Nanobody mutations at the surface of CutA

The target was the divalent cation tolerance protein CutA from a Gammaproteobacteria bacterium: MNRMSDMNDYIMIFSTCPGSITAKQIAQDLVANSRAACVNVIPGVHSYFKWGNKVDVKEEYLLVIKTRADLFEQVKKDILSLHPYELPEIISVPLKDGFDGYLNWVNQVTK

The starting binder was a 113-residue nanobody (VHH): QVQLQESGGGLVQAGGSLRLSCAASGNIDDRLPRGWYRQAPGKEREFVAAIFRRDKTAYADSVKGRFTISRDNAKNTVYLQMNSLKPEDTAVYYCASDYPDYWGQGTQVTVSS

The site joined two stretches of the target. In one, the loop at Pro18 and Gly19 led into a helix bearing Ser20, Ile21, Thr22 and Gln25. In the other, a helix ending at Leu82 gave way to the loop at His83 and Pro84. Numbering is sequential along each chain and follows no antibody scheme.

In the starting binder's CDR1, Arg31 lay against target Pro84 and formed a salt bridge with Glu86, Leu32 touched target Pro18 and Pro84, and Pro33 met target Ile21. In CDR2, Phe52 covered target Ile21, Gln25 and Leu82, Arg53 bonded to target Glu86 and the His83 backbone, and Lys56 and Ala58 rested on target Leu82 and Gln25, respectively. In CDR3, Asp98 sat against target residues Gly19 to Thr22. All structures here were computed, and each verdict on binding is a prediction drawn from a modeled interface, not a measurement.

1. R34D and G35L, in CDR1, were together predicted to disfavor binding. Both original residues had only grazed target Ile21. Leu35 now packed against it, while Asp34 found no lasting partner. The binder shifted, bringing its Tyr37 and Phe47 onto the target helix but pulling its Pro33 and Phe52 off target Ile21, and its Leu32 off target Pro84. Added bulk at position 35 may have displaced the existing packing, although the charge reversal could also have mattered. The starting design remained the parent.

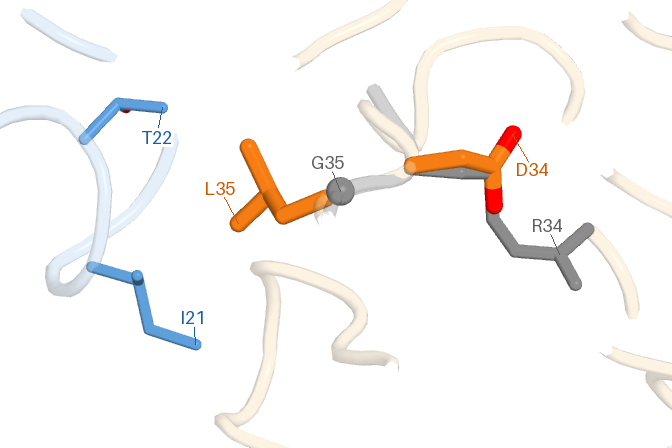
G35L and R34D near target Ile21 and Thr22, with the old binder laid onto the new pose, old side chains in gray, new ones in orange and target residues in blue. Only one of the repeated predictions is pictured each time, with dashes for its possible hydrogen bonds; the text counts only contacts that most of the models share.

2. Relative to the parent, F52L with D98P greatly weakened the predicted association. No reliable binding pose emerged. Binder Asp98 had hydrogen-bonded to the backbone of target Ser20, Ile21 and Thr22, and to the Thr22 side chain. The first turn of a helix exposes backbone NH groups that suit a carboxylate, and proline's side chain cannot accept such bonds. Leucine also offered less surface than Phe52, so either mutation could have been responsible.

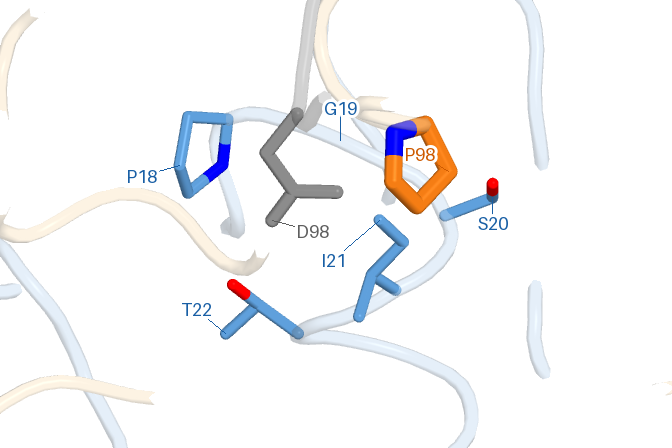
D98P beside target Pro18 to Thr22, with the candidate laid onto the parent's pose.

3. Swapping in P33K and F52H was expected to leave a much weaker binder. This candidate could not be placed on the target with confidence. Both original side chains had lain against target Ile21, and surrounding that hydrophobic residue with a charged lysine and a polar histidine was plausibly costly.

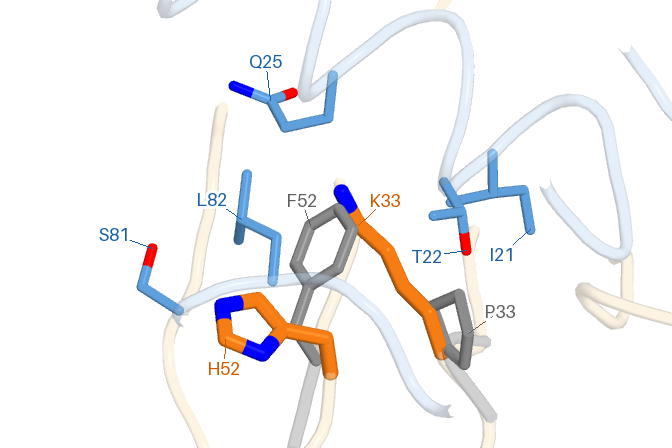
F52H and P33K near target Ile21, Gln25 and Leu82, with the candidate laid onto the parent's pose.

4. L32R, in CDR1, disfavored binding in the model. Leucine had touched target Pro18 and Pro84, whereas arginine held no stable contact. Binder Tyr99 gained packing on target Pro18 and Tyr85, and binder Asp101 bonded to the target Ser20 backbone, but these gains apparently did not compensate. The proline rings seemed to prefer an uncharged, hydrophobic neighbor.

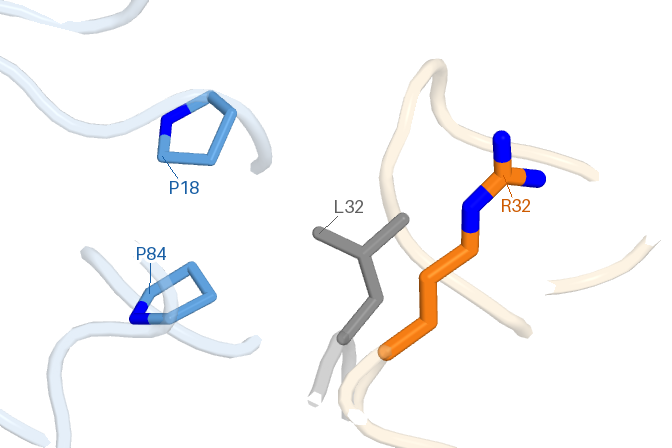
L32R beside target Pro18 and Pro84.

5. Compared with the parent, R54G with P100G weakened the computed association. Neither position had a steady hold on the target before or after, though the salt bridge from binder Arg53 to target Glu86 disappeared. Glycines may have loosened CDR2 and CDR3, but the contacts alone gave no firm explanation.

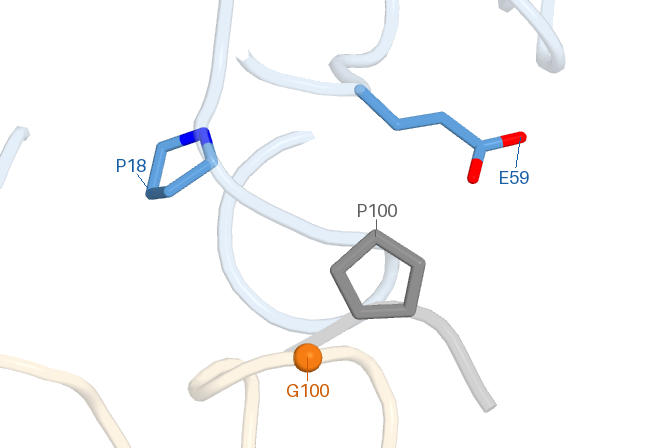
P100G with target Pro18 and Glu59.

6. Introducing L32Y gave a stronger predicted binder, which became the parent. Tyrosine kept leucine's contacts with target Pro18 and Pro84 and also reached Tyr85. Aromatic rings pack well against proline, which probably explained the gain. Binder Arg53 again lost its salt bridge to target Glu86, so that pairing appeared dispensable.

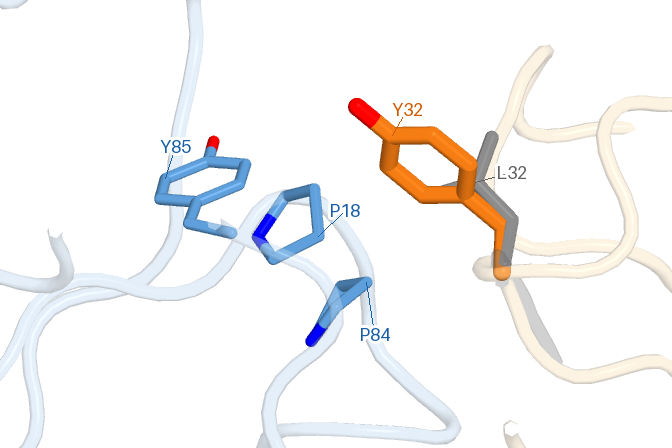
L32Y among target Pro18, Pro84 and Tyr85.

7. F52I in CDR2 and S97R in CDR3 were predicted to disfavor binding strongly. The model found no convincing pose. Branched isoleucine may have fitted poorly where the flat ring had spanned target Ile21, Gln25 and Leu82. Equally, a long, charged arginine may have crowded target Ile21, which binder Ser97 had only brushed.

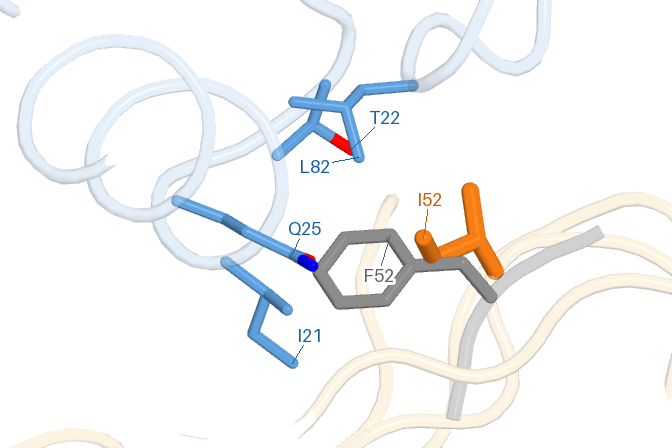
F52I with target Ile21, Thr22, Gln25 and Leu82.

8. Relative to the parent, D98F sharply weakened the modeled association. This mutation alone was enough to leave the binder without a dependable pose. Phenylalanine could accept none of the hydrogen bonds that aspartate had received from target Ser20, Ile21 and Thr22, and it was much bulkier. The start of this helix appeared to need a small polar partner.

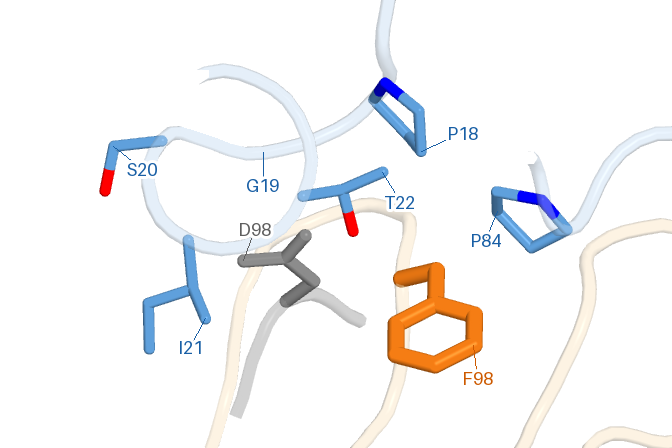
D98F beside target Pro18 to Thr22 and Pro84.

9. Swapping in D30R and Y32R left a far weaker binder by prediction. Position 30 made no lasting contact in either form. Arg32 merely skimmed target Pro84, where tyrosine had packed against Pro18, Pro84 and Tyr85. Binder Tyr99 and Asp101 picked up contacts, as in candidate 4, again without rescue. Losing the ring was the likelier cause, though a contribution from D30R could not be excluded.

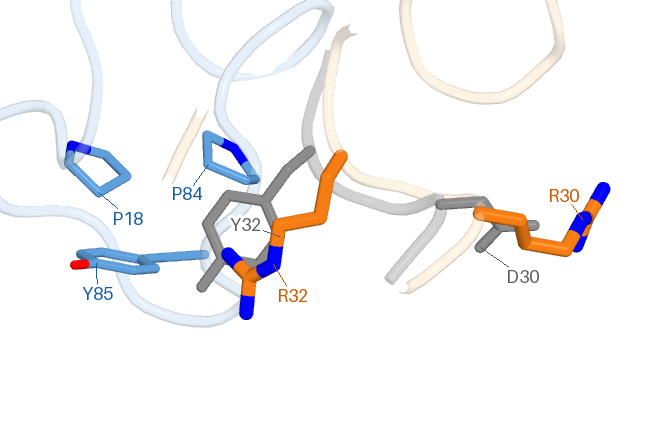
Y32R and D30R with target Pro18, Pro84 and Tyr85.

10. P33A and R53A, in CDR1 and CDR2, favored binding in the model, and both were carried forward. Ala33 still packed against target Ile21. Ala53 gave up arginine's hydrogen bonds to the backbone of target His83 and Pro84, but neighboring binder Arg54 now bonded to the backbone of target Leu80 and Ser81, and binder Phe52 reached target Thr22. The last turn of a helix exposes carbonyl oxygens that suit arginine. Smaller side chains may have let the loops settle there, although neither mutation was tested alone.

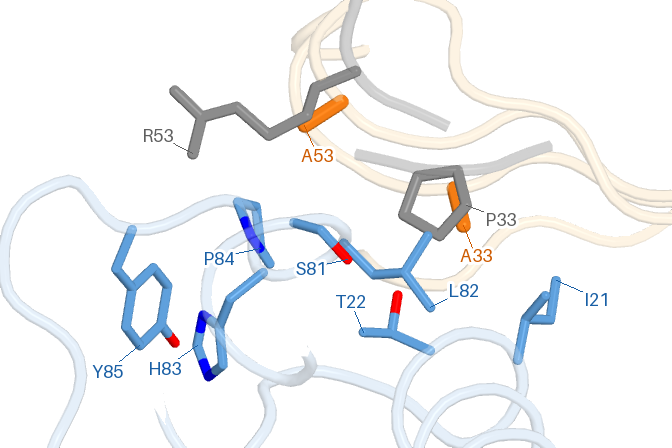
R53A and P33A with target Ile21, Thr22 and Ser81 to Tyr85.

11. Against the new parent, R31P with D98W greatly weakened the predicted association. No trustworthy pose remained. Tryptophan removed the carboxylate at the start of the target helix, as phenylalanine had, and that probably sufficed. Any cost of replacing binder Arg31, which had rested on target Pro84, could not be separated out.

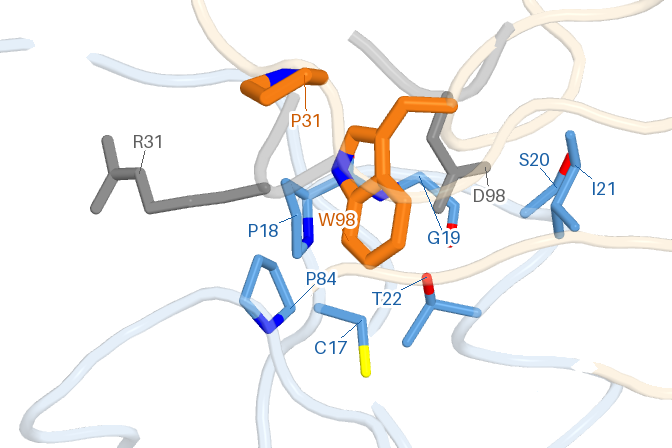
D98W and R31P near target Cys17 to Thr22 and Pro84, with the candidate laid onto the parent's pose.

12. Substituting F52K and D101V was expected to produce a much weaker binder. Its placement on the target was uncertain. Lysine put a charge where the ring had covered target Ile21, Thr22, Gln25 and Leu82, and valine could not keep the hydrogen bond that binder Asp101 made to target Tyr61 in the parent. Both losses may have contributed.

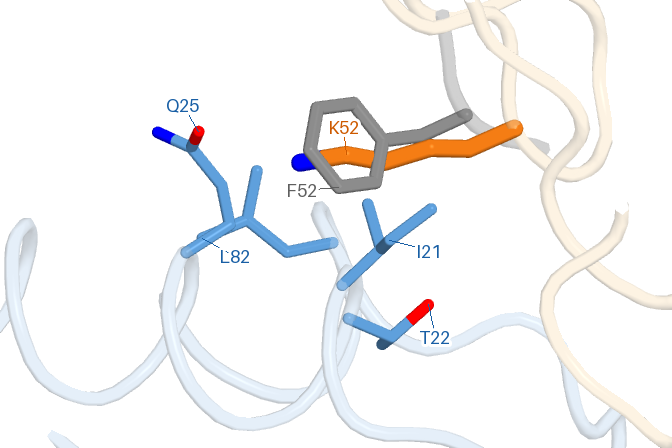
F52K with target Ile21, Thr22, Gln25 and Leu82.

13. A33G and R54M, within the binding loops, were computed to disfavor binding heavily. Gly33 barely reached target Ile21, and Met54 lost arginine's bonds to the backbone of target Leu80, Ser81 and His83. Binder Tyr32 and Phe52 also slipped off target Tyr85 and Thr22, respectively. New contacts from binder Arg31, Asp98 and Asp101 apparently could not offset a looser grip on both helices.

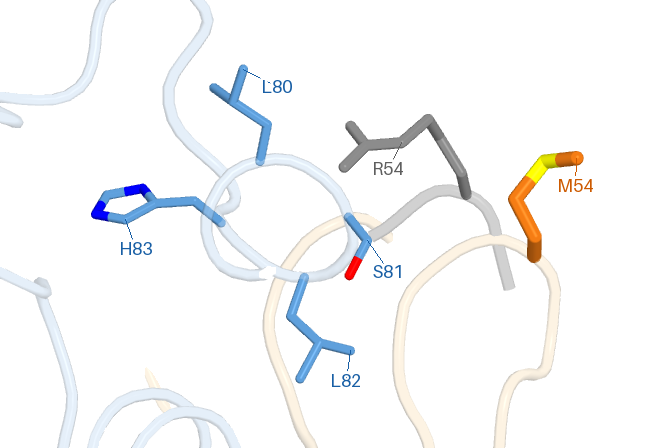
R54M beside target Leu80, Ser81, Leu82 and His83.

14. Relative to the parent, R54I weakened the predicted association. Isoleucine had no side-chain donor for the target's backbone carbonyls and made no stable contact. Binder Arg31 also left target Pro84, and binder Phe52 left target Thr22. This single mutation supported a role for the arginine's hydrogen bonds. The drop was smaller than in candidate 13, suggesting that A33G had added harm there, though methionine and isoleucine need not behave alike.

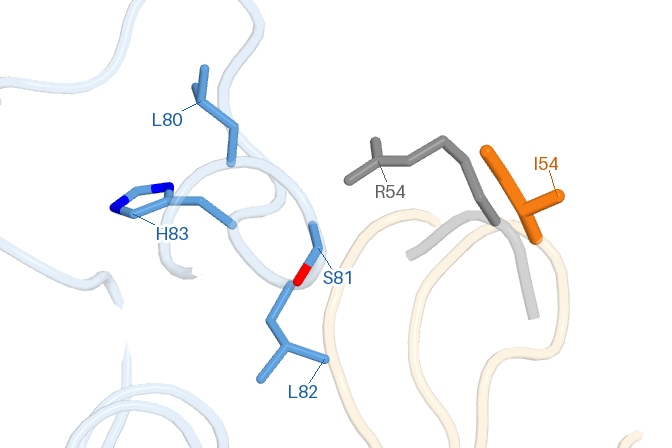
R54I beside target Leu80 to His83.

15. Swapping in D55G left an about equally good binder in the model, and the parent was kept. Neither residue engaged the target steadily. Binder Arg31 lost its packing against target Pro84 at little apparent cost, which suggested that this contact was a minor one.

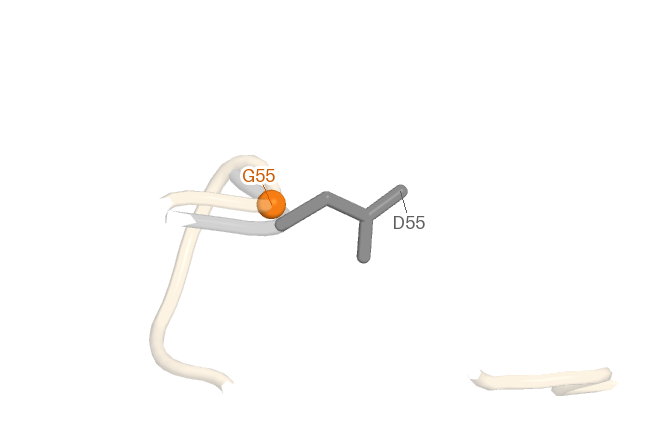
D55G, with no target residue close enough to be drawn.

16. F52W and Y99W, in CDR2 and CDR3, were predicted to disfavor binding. Trp52 packed against target Thr22, Gln25 and Pro84 and bonded to the Leu82 backbone, but no longer covered Ile21. Trp99 lost tyrosine's faint touch on target Pro18. Binder Phe47 and Lys56 gained contacts, while binder Arg31 and Tyr32 left target Pro84 and binder Arg54 lost its bond to target Leu80. The larger ring at 52 may have preserved docking while disturbing its neighbors, although Y99W could have shared the blame.

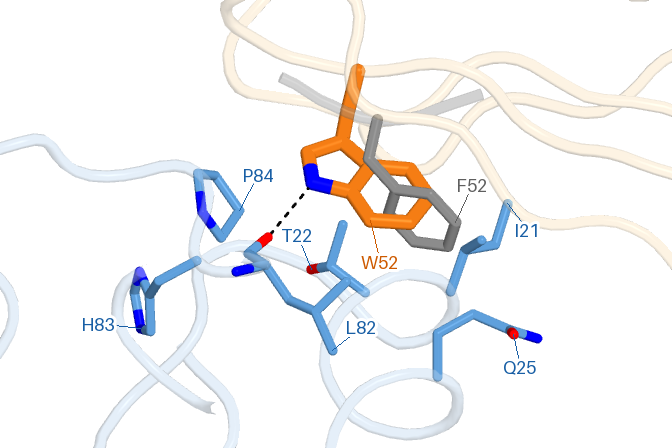
F52W among target Ile21, Thr22, Gln25 and Leu82 to Pro84.

17. Compared with the parent, R31I with P100R strengthened the modeled association, and this candidate became the parent. Ile31 packed against target Pro84 as arginine had, and position 100 still had no steady partner. Binder Asp101 added packing against target Tyr61, while binder Tyr32 kept target Pro18 but released Pro84 and Tyr85. Isoleucine may have suited the nonpolar proline better, or replacing binder Pro100 may have let CDR3 adjust. The contacts did not settle which.

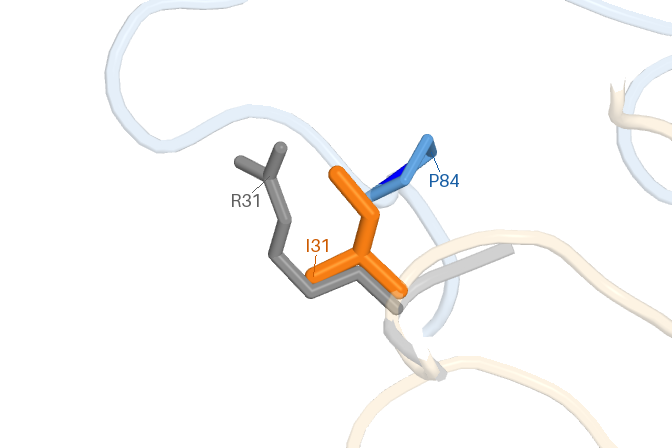
R31I beside target Pro84.

18. Introducing G35A and D98N was expected to leave a far weaker binder. No credible pose was found. Asparagine is close to aspartate in size but neutral, so the result suggested that the negative charge mattered at the start of the target helix. However, the methyl group added at binder position 35 could also have crowded target Ile21.

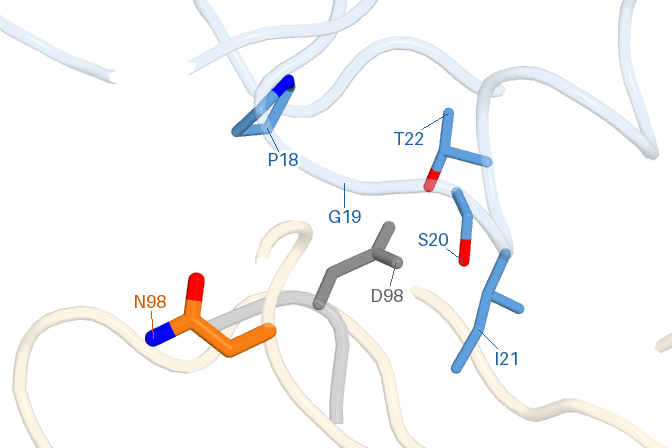
D98N beside target Pro18 to Thr22, with the candidate laid onto the parent's pose.

The best design was candidate 17, which carried R31I, L32Y, P33A, R53A and P100R. Its interface was modeled with confidence, and it was predicted to bind far better than the start: QVQLQESGGGLVQAGGSLRLSCAASGNIDDIYARGWYRQAPGKEREFVAAIFARDKTAYADSVKGRFTISRDNAKNTVYLQMNSLKPEDTAVYYCASDYRDYWGQGTQVTVSS

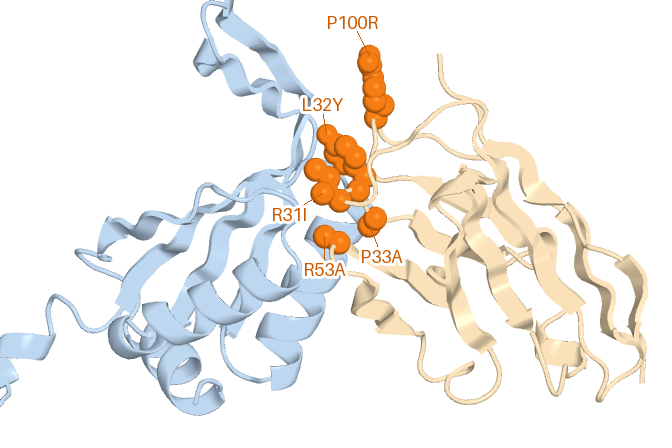
The whole final complex, with the target in pale blue, the binder in pale orange and the side chains that differ from the start as orange spheres.

Overall, the predictions favored a binder that met each helix end with a matching charge and covered the nonpolar surface between them. Binder Asp98 belonged at the helix beginning with target Ser20, Ile21 and Thr22. Every candidate that replaced it lacked a reliable pose, including one with no other mutation. Binder Arg54, once Ala33 and Ala53 were present, suited the backbone of target Leu80, Ser81 and His83. Between them, binder Phe52 covered target Ile21, Thr22, Gln25 and Leu82. All candidates that changed this ring fared worse, though each carried a second mutation.

Around that core, the predictions favored binder tyrosine at 32 against target Pro18. They also favored a combination of small alanines at 33 and 53, and isoleucine at 31 paired with arginine at 100, with binder Asp101 left to meet target Tyr61. They argued against arginine at 32, hydrophobic replacements for Arg54 and any tested substitute for Asp98. More tentatively, they argued against polar, aliphatic or oversized side chains at 52, lysine or glycine at 33, and added bulk at 35.